The target is a bacterial Antitoxin Xre/MbcA/ParS-like toxin-binding domain-containing protein, considered here as the sequence: MSIALKPNPLSDRSRVLSTAVVEAARRLGLGSTDLNAIIGTSQPSASRLLNGKYFIPEGSKTWELSAHFIRLYRSVSSLVGGNDELARSWLKSGNQAFDNRHPLEVVKRVDGLLHVCEYLDAHRARV

The starting design is a 65-residue minibinder with the sequence: SKDINEYSREEKIELIKKKIKFYEFLREFYLRKKASGKDSEEELRKQKELVEQKGKKIKLAKEKL

In silico complex, binder last:
């Protein structure tokens, strides 16, 4: 069940989510070009976000993609035991589940981002 | 997210196959780092322990089928 929210220009949640996005991007070694491609902002906004000069409005499309991006980071980090080099290597390695594409390239499309998150969630499920 | 008790046997098998693929990636990564000789013994030990942990979980999951 999803709840449609109007974009909120600035809130405590906007600040918290934006901080988490920046930390995930830094841990994954992503610059503004890759981050912009994933969360669907503008190049100037992605650069300002990474520098702490922009916060993602609550309820925006970018907010929704950013929540999935944070989910991606947390899932990969959990699976690799917090090893950032391993997480970065996984993102940049051909993966048979994605037609031998790199997960980093797959997540630059919205359907791909959701697909990779579902893939990672399946790996975290206990059997 | 689906509760594990709701997975069919076939869904559990597919889940285990996905876990094996990720385990193989971790194992290959560890072997490459070990062969390169560029990592400390502590870093290699942590990576080896991660691979062994994931392998044990897969073995347990197969036993529950």
């Amino acid at each position: 069940m999803s709840i449609a929210l109007k974009p909120n220009p600035l809130s405590d949640r906007s600040r918290v989510l934006s901080t988490a996005v920046v930390e995930a991007a830094r841990r994954l070694g992503l610059g503004s070009t890759d981050l912009n491609a994933i969360i669907g902002t503008s190049q100037p906004s992605a650069s300002r976000l990474l520098n702490g000069k922009y916060f993602i409005p609550e309820g925006s499309k970018t907010w929704e993609l950013s929540a999935h991006f944070i989910r991606l980071y947390r899932s990969v980090s959990s699976l690799v035991g917090g090893n950032d080099e391993l997480a970065r290597s996984w993102l940049k390695s051909g993966n048979q589940a994605f037609d031998n594409r790199h997960p980093l390239e797959v997540v630059k499309r919205v359907d791909g981002l959701l697909h990779v998150c579902e893939y990672l969630d399946a790996h975290r499920a206990r059997v | 997210s689906k509760d594990i008790n709701e997975y069919s046997r076939e869904e559990k098998i597919e889940l285990i196959k996905k876990k094996i693929k990720f385990y193989e990636f971790l194992r290959e990564f560890y072997l490459r780092k070990k062969a390169s000789g560029k990592d400390s013994e502590e870093e290699l030990r942590k990576q080896k322990e991660l691979v062994e942990q994931k392998g044990k979980k897969i073995k347990l999951a197969k036993e529950k089928l």

The site comprises a largely hydrophobic helical surface, including target Leu79, Val80, Leu86 and Trp90, and the target's C-terminal stretch from Tyr119 to Val127. The binder's first helix spans both, with further contacts from its second helix and N-terminal loop. All structures and changes in binding are computed, and none has been confirmed by measurement. Each candidate carries one replacement in the incumbent, the best design up to that point.

The first candidate, F22Y, alters a first-helix phenylalanine that rests against target Leu79, Val80, Trp90 and His123. Once it is introduced, the design becomes a weaker binder in the prediction, and the starting design is kept. No reliable bound arrangement emerges, but the added hydroxyl may be costly to bury among mostly nonpolar neighbours.

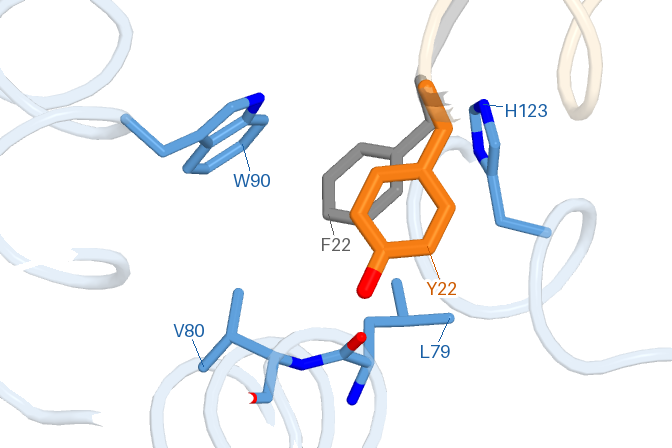
F22Y is overlaid on the earlier pose, with the old side chain gray, the new one orange, and target Leu79, Val80, Trp90 and His123 blue. Throughout, dashed lines are the polar contacts of just the one model drawn; some don't hold up in repeat predictions, and the text doesn't count them.

In the binder's N-terminal loop, I4F replaces an isoleucine touching target Arg126 and Val127. The variant is predicted to associate more readily and becomes the incumbent. Phe4 still meets Val127 and forms a hydrogen bond with Arg126, backbone to backbone. Binder Lys64 also reaches Val127, while binder Lys19 loses its bond to the backbone of target Ala125. The larger ring may help align the loop with the target's tail.

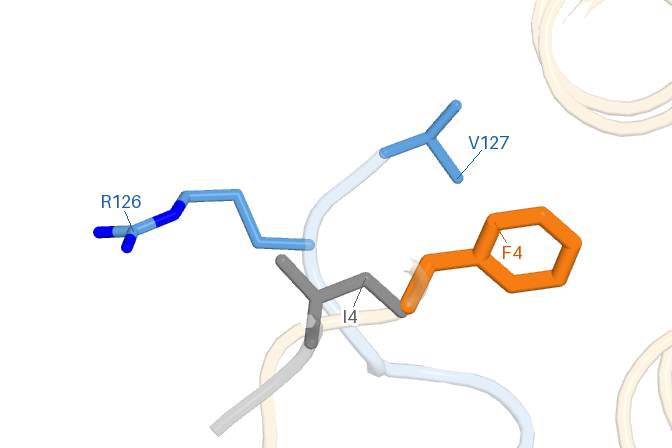
I4F is shown beside target Arg126 and Val127.

Consider K21N, at a first-helix lysine that only grazes target Gln96 in the incumbent. Predicted affinity is greatly raised, and the replacement is carried forward with I4F. Asn21 hydrogen-bonds to target Asn95 and Tyr119 and lies against the latter. Binder Ser1, Lys18 and Lys19 gain packing against target Arg124, Ala122 and His123 respectively, although Lys19 loses its bond to the His123 backbone. A short amide, able both to donate and to accept hydrogen bonds, probably suits this polar edge better than a long, flexible cation.

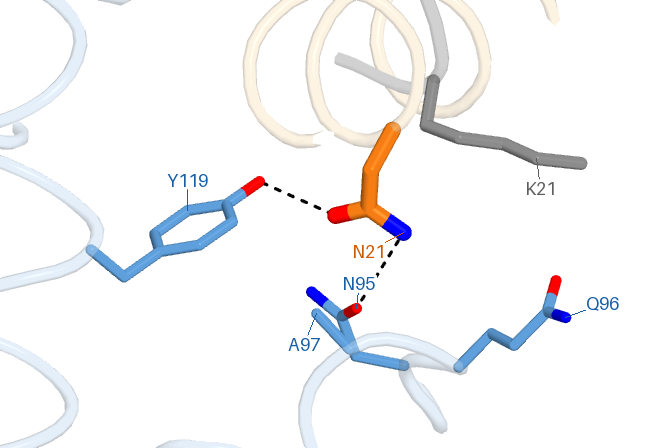
K21N appears with target Asn95, Gln96, Ala97 and Tyr119.

On the second helix, K54F replaces a lysine lying against target Leu79. With this change, the modelled complex seems far more loosely bound, and Lys54 stays. The variant cannot be placed with confidence; possibly a rigid ring does not fit where a flexible chain does, even beside a hydrophobic partner.

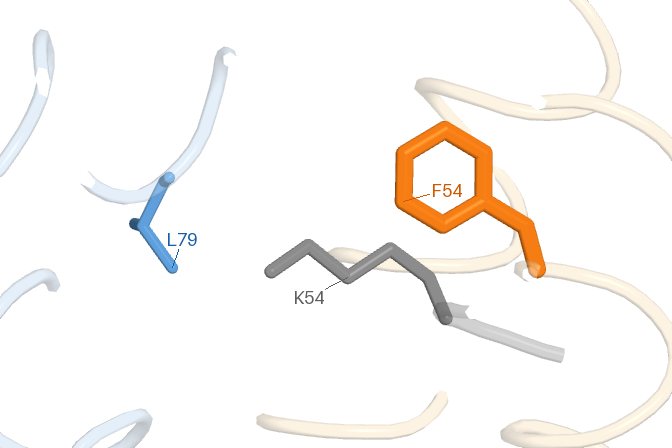
K54F is superimposed on the earlier pose near target Leu79.

F22N replaces the binder ring that now contacts target Leu79, Trp90, Tyr119 and His123, at a residue whose backbone also bonds to Tyr119. Once asparagine is introduced, predicted binding becomes much weaker, and the incumbent stands. The binder sits differently, with Asn22 touching Leu79 and bonding to the backbone of target Ser78. That bond apparently cannot repay the loss of a broad nonpolar surface.

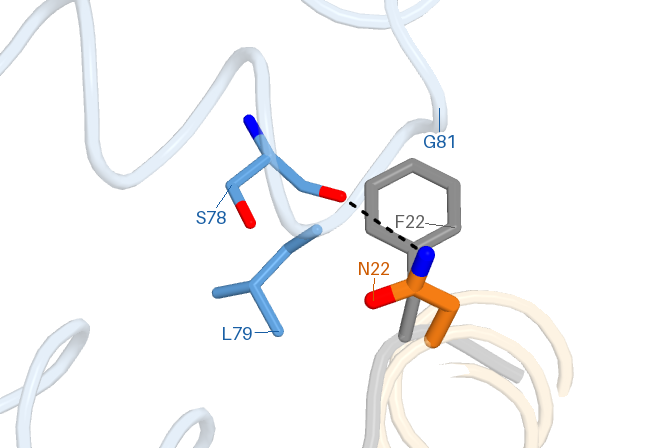
F22N is shown with target Ser78, Leu79 and Gly81, the old binder laid onto the new pose.

E43Y changes a second-helix glutamate at the fringe of target Asn83. This candidate is expected to associate about as readily as the incumbent and is not adopted. Tyr43 lies against Asn83 and hydrogen-bonds to it and to target Glu85. Binder Gln47 also bonds to Asn83, and binder Phe25 reaches target Ser93. Such peripheral hydrogen bonds may do little more than replace those made with water.

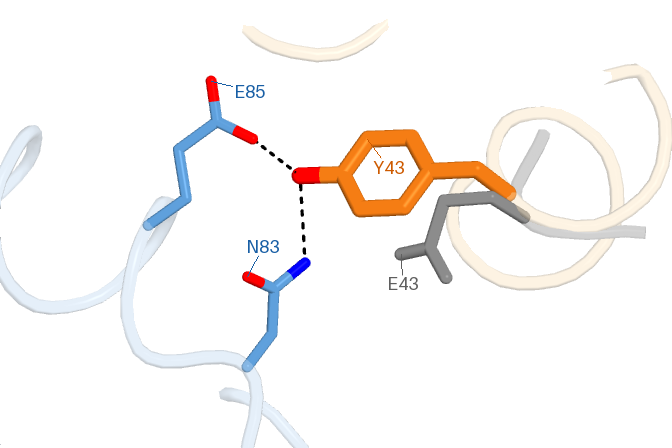
E43Y is drawn next to target Asn83 and Glu85.

Consider next F29D, where the first-helix ring covers target Glu85, Leu86 and Ser89. Computed affinity is neither appreciably raised nor lowered, so Phe29 remains. Asp29 keeps the Leu86 contact but brings a like charge near Glu85, while binder Asp39 ceases to do so. Binder Phe25 exchanges target Leu86 for Ser93. These changes may offset one another, and the ring at position 29 appears dispensable.

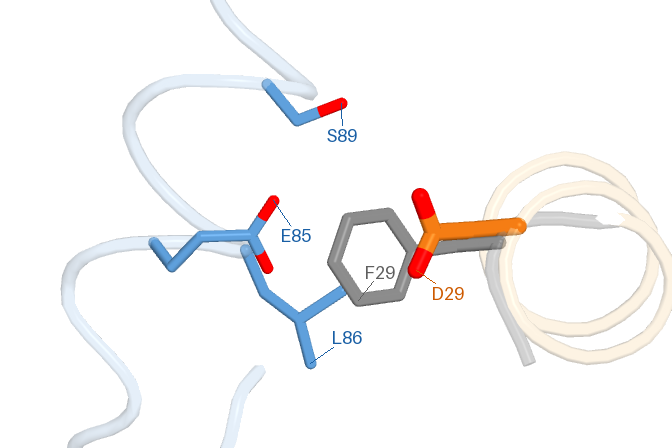
F29D is seen against target Glu85, Leu86 and Ser89.

F22L puts an aliphatic chain in place of the binder ring held by target Leu79, Trp90, Tyr119 and His123. With leucine, the predicted complex seems about as tightly bound, and the incumbent is retained. Leu22 touches Leu79 and His123. Binder Lys18 and Lys19 lose their packing against target Ala122 and His123, and binder Lys54 trades packing against Leu79 for a bond to its backbone. A sufficiently long hydrophobic side chain thus seems adequate without being aromatic.

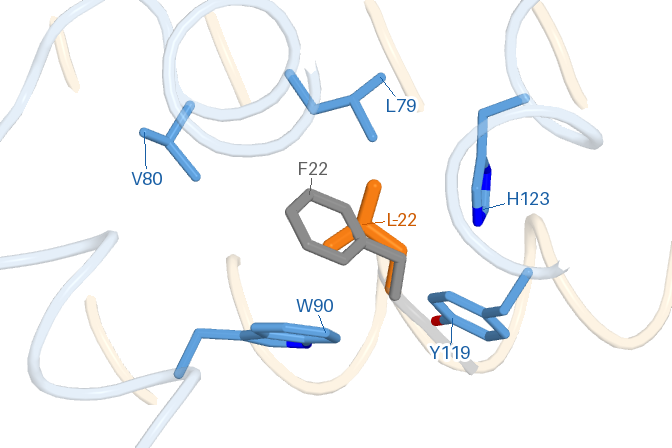
F22L is shown among target Leu79, Val80, Trp90, Tyr119 and His123.

K19F replaces a first-helix lysine that leans on target His123. Once it is made, the design is predicted to be a far weaker binder and is set aside. No dependable structure results, so crowding of the target's C-terminal stretch by the ring is only a conjecture.

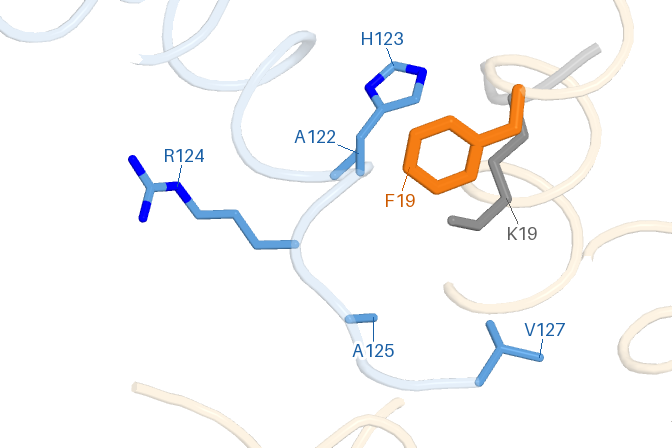
K19F is overlaid on the earlier pose beside target Ala122, His123, Arg124, Ala125 and Val127.

F22V shortens the binder side chain that spans target Leu79, Trp90, Tyr119 and His123. The variant is modelled as associating much less readily than the incumbent, which keeps its place. Val22 reaches only Leu79, binder Ser1 leaves target Arg124, and binder Lys18 loses both target Ala122 and its backbone bond to His123. Valine is shorter than leucine and less favorable in a helix, which suggests that hydrophobicity alone is insufficient here.

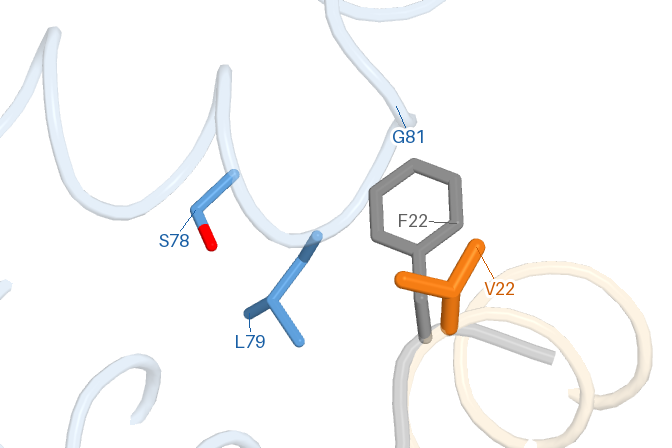
F22V appears with target Ser78, Leu79 and Gly81, the old binder superimposed on the new pose.

Take K18F, at a first-helix lysine that lies along target Tyr119 and Ala122 and bonds through its own backbone to His123. Relative to the incumbent, predicted affinity is lowered, and the replacement is dropped. Phe18 preserves both packing contacts but lacks the hydrogen bond, perhaps because its bulk shifts the helix.

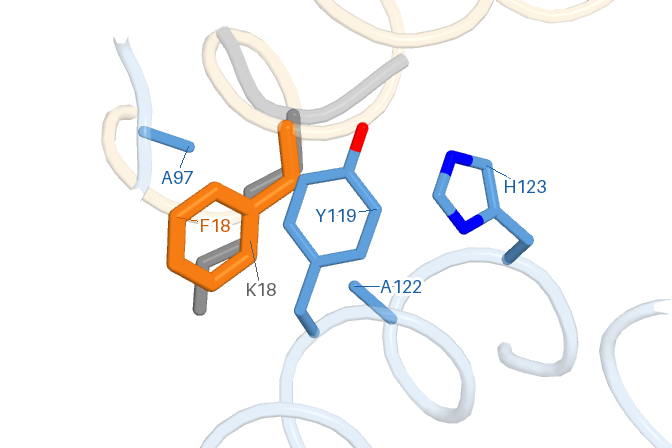
K18F is drawn with target Ala97, Tyr119, Ala122 and His123.

Further along that helix, L26V replaces a leucine in contact with target Leu86. With valine here, the computed complex seems far more loosely bound, so Leu26 is kept. No trustworthy arrangement is available to explain this, although shorter reach and branching near the backbone could both contribute.

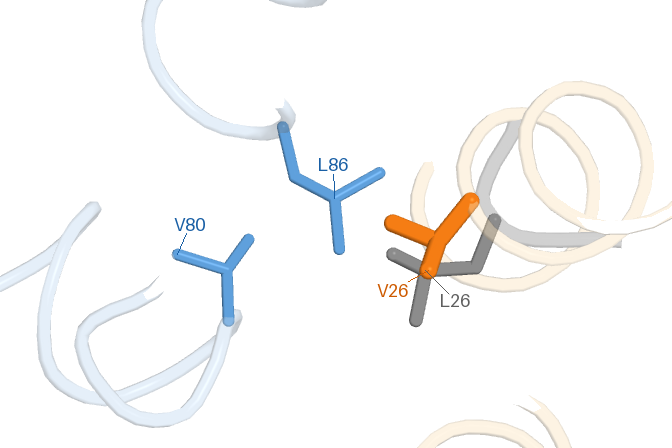
L26V is laid onto the earlier pose near target Val80 and Leu86.

K18A trims the binder lysine that contacts target Tyr119 and Ala122 and whose backbone bonds to His123. Once alanine is introduced, the binder is expected to be weaker, and the incumbent is unchanged. Ala18 retains only the Tyr119 contact. Since both phenylalanine and alanine lose the His123 bond, lysine may help to position the backbone for it.

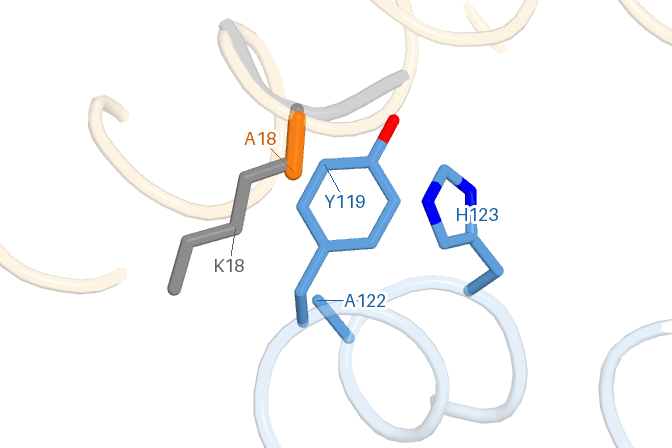
K18A is shown alongside target Tyr119, Ala122 and His123.

On the second helix, L60V changes a leucine that scarcely reaches target Val127. The candidate is predicted to associate about as readily as the incumbent and is not carried forward. Val60 does settle against Val127, but this contact seems to add little, perhaps because other binder residues already cover that valine.

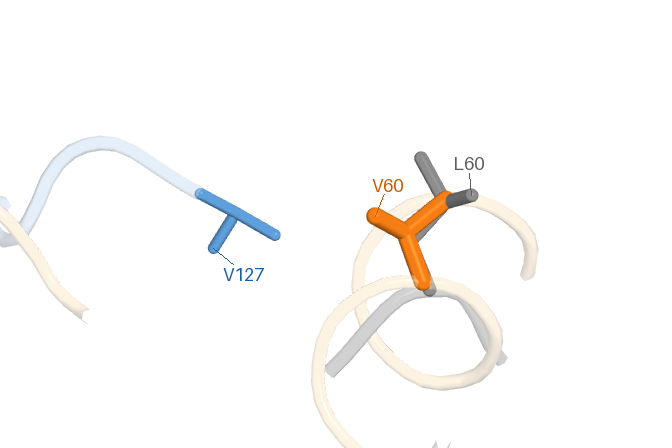
L60V is seen next to target Val127.

Consider the neighbouring A61S, where the binder's alanine sits against target Val127. Modelled affinity is sharply lowered, and Ala61 stays. The variant's placement is uncertain, but a hydroxyl may be poorly tolerated in a close nonpolar contact, and serine also favors helices less than alanine does.

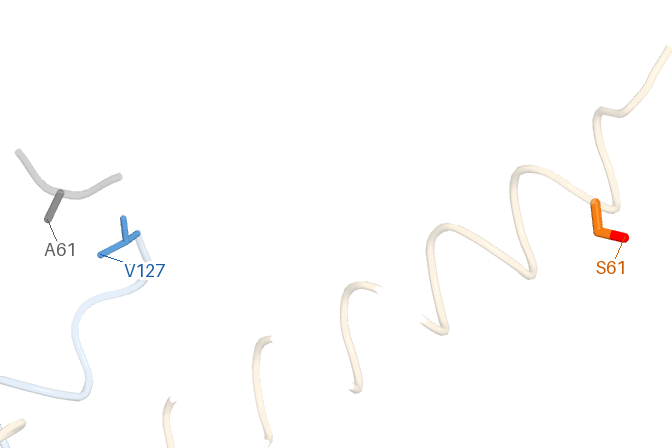
A61S is superimposed on the earlier pose beside target Val127.

In the N-terminal loop, D3E lengthens an aspartate that merely brushes target Arg126. With glutamate, the predicted complex seems about as tightly bound, and the incumbent holds. Glu3 remains marginal to Arg126, while binder Ser1 loses its packing against target Arg124. Keeping the same charge at so peripheral a position probably changes little.

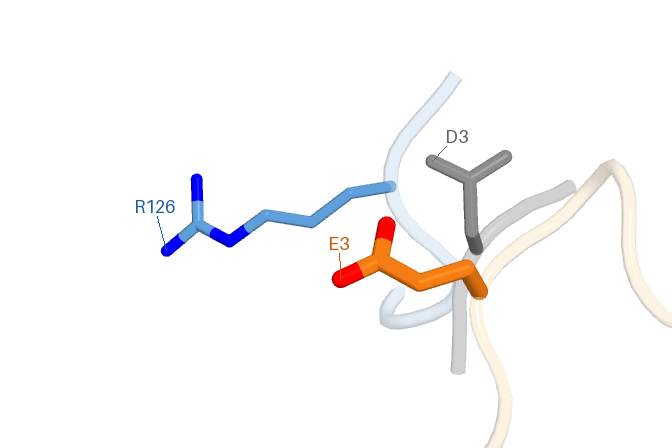
D3E is drawn near target Arg126.

The best design of the series combines I4F and K21N, has a confidently modelled interface, and is predicted to bind far better than the start. Its sequence is: SKDFNEYSREEKIELIKKKINFYEFLREFYLRKKASGKDSEEELRKQKELVEQKGKKIKLAKEKL

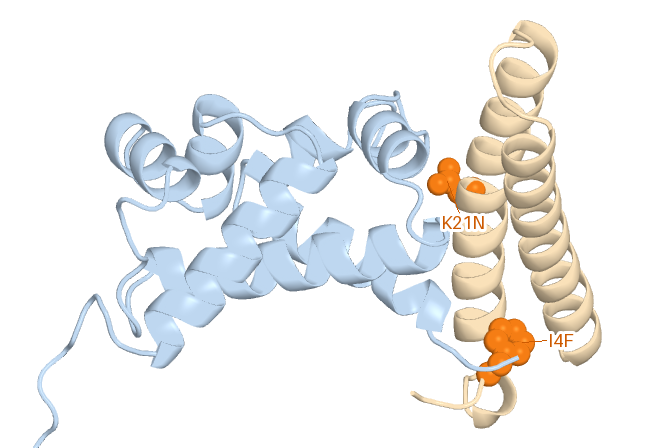
The whole final complex is shown with the target pale blue, the binder pale orange, and the side chains changed by I4F and K21N as orange spheres.

The predictions favor a binder that covers the target's hydrophobic surface while holding its C-terminal stretch. Binder position 22 needs a large nonpolar side chain against target Leu79 and His123: phenylalanine or leucine serves, whereas tyrosine, asparagine and valine fare worse. Binder Leu26 is preferred to valine against target Leu86, beside binder Phe25, which contacts target Trp90 but is not varied. At binder position 21, the models favor a short amide that can bond to target Asn95 and Tyr119. Around target Val127, they favor an aromatic residue at binder position 4 and a small nonpolar alanine at 61.

The changes to avoid, on the same predictions, include phenylalanine in place of binder Lys18, Lys19 or Lys54, whose flexible chains themselves provide packing, as well as alanine at 18 and serine at 61. Binder positions 3, 29, 43 and 60 tolerate the replacements tried, but none of these improves predicted binding, even where contacts are added.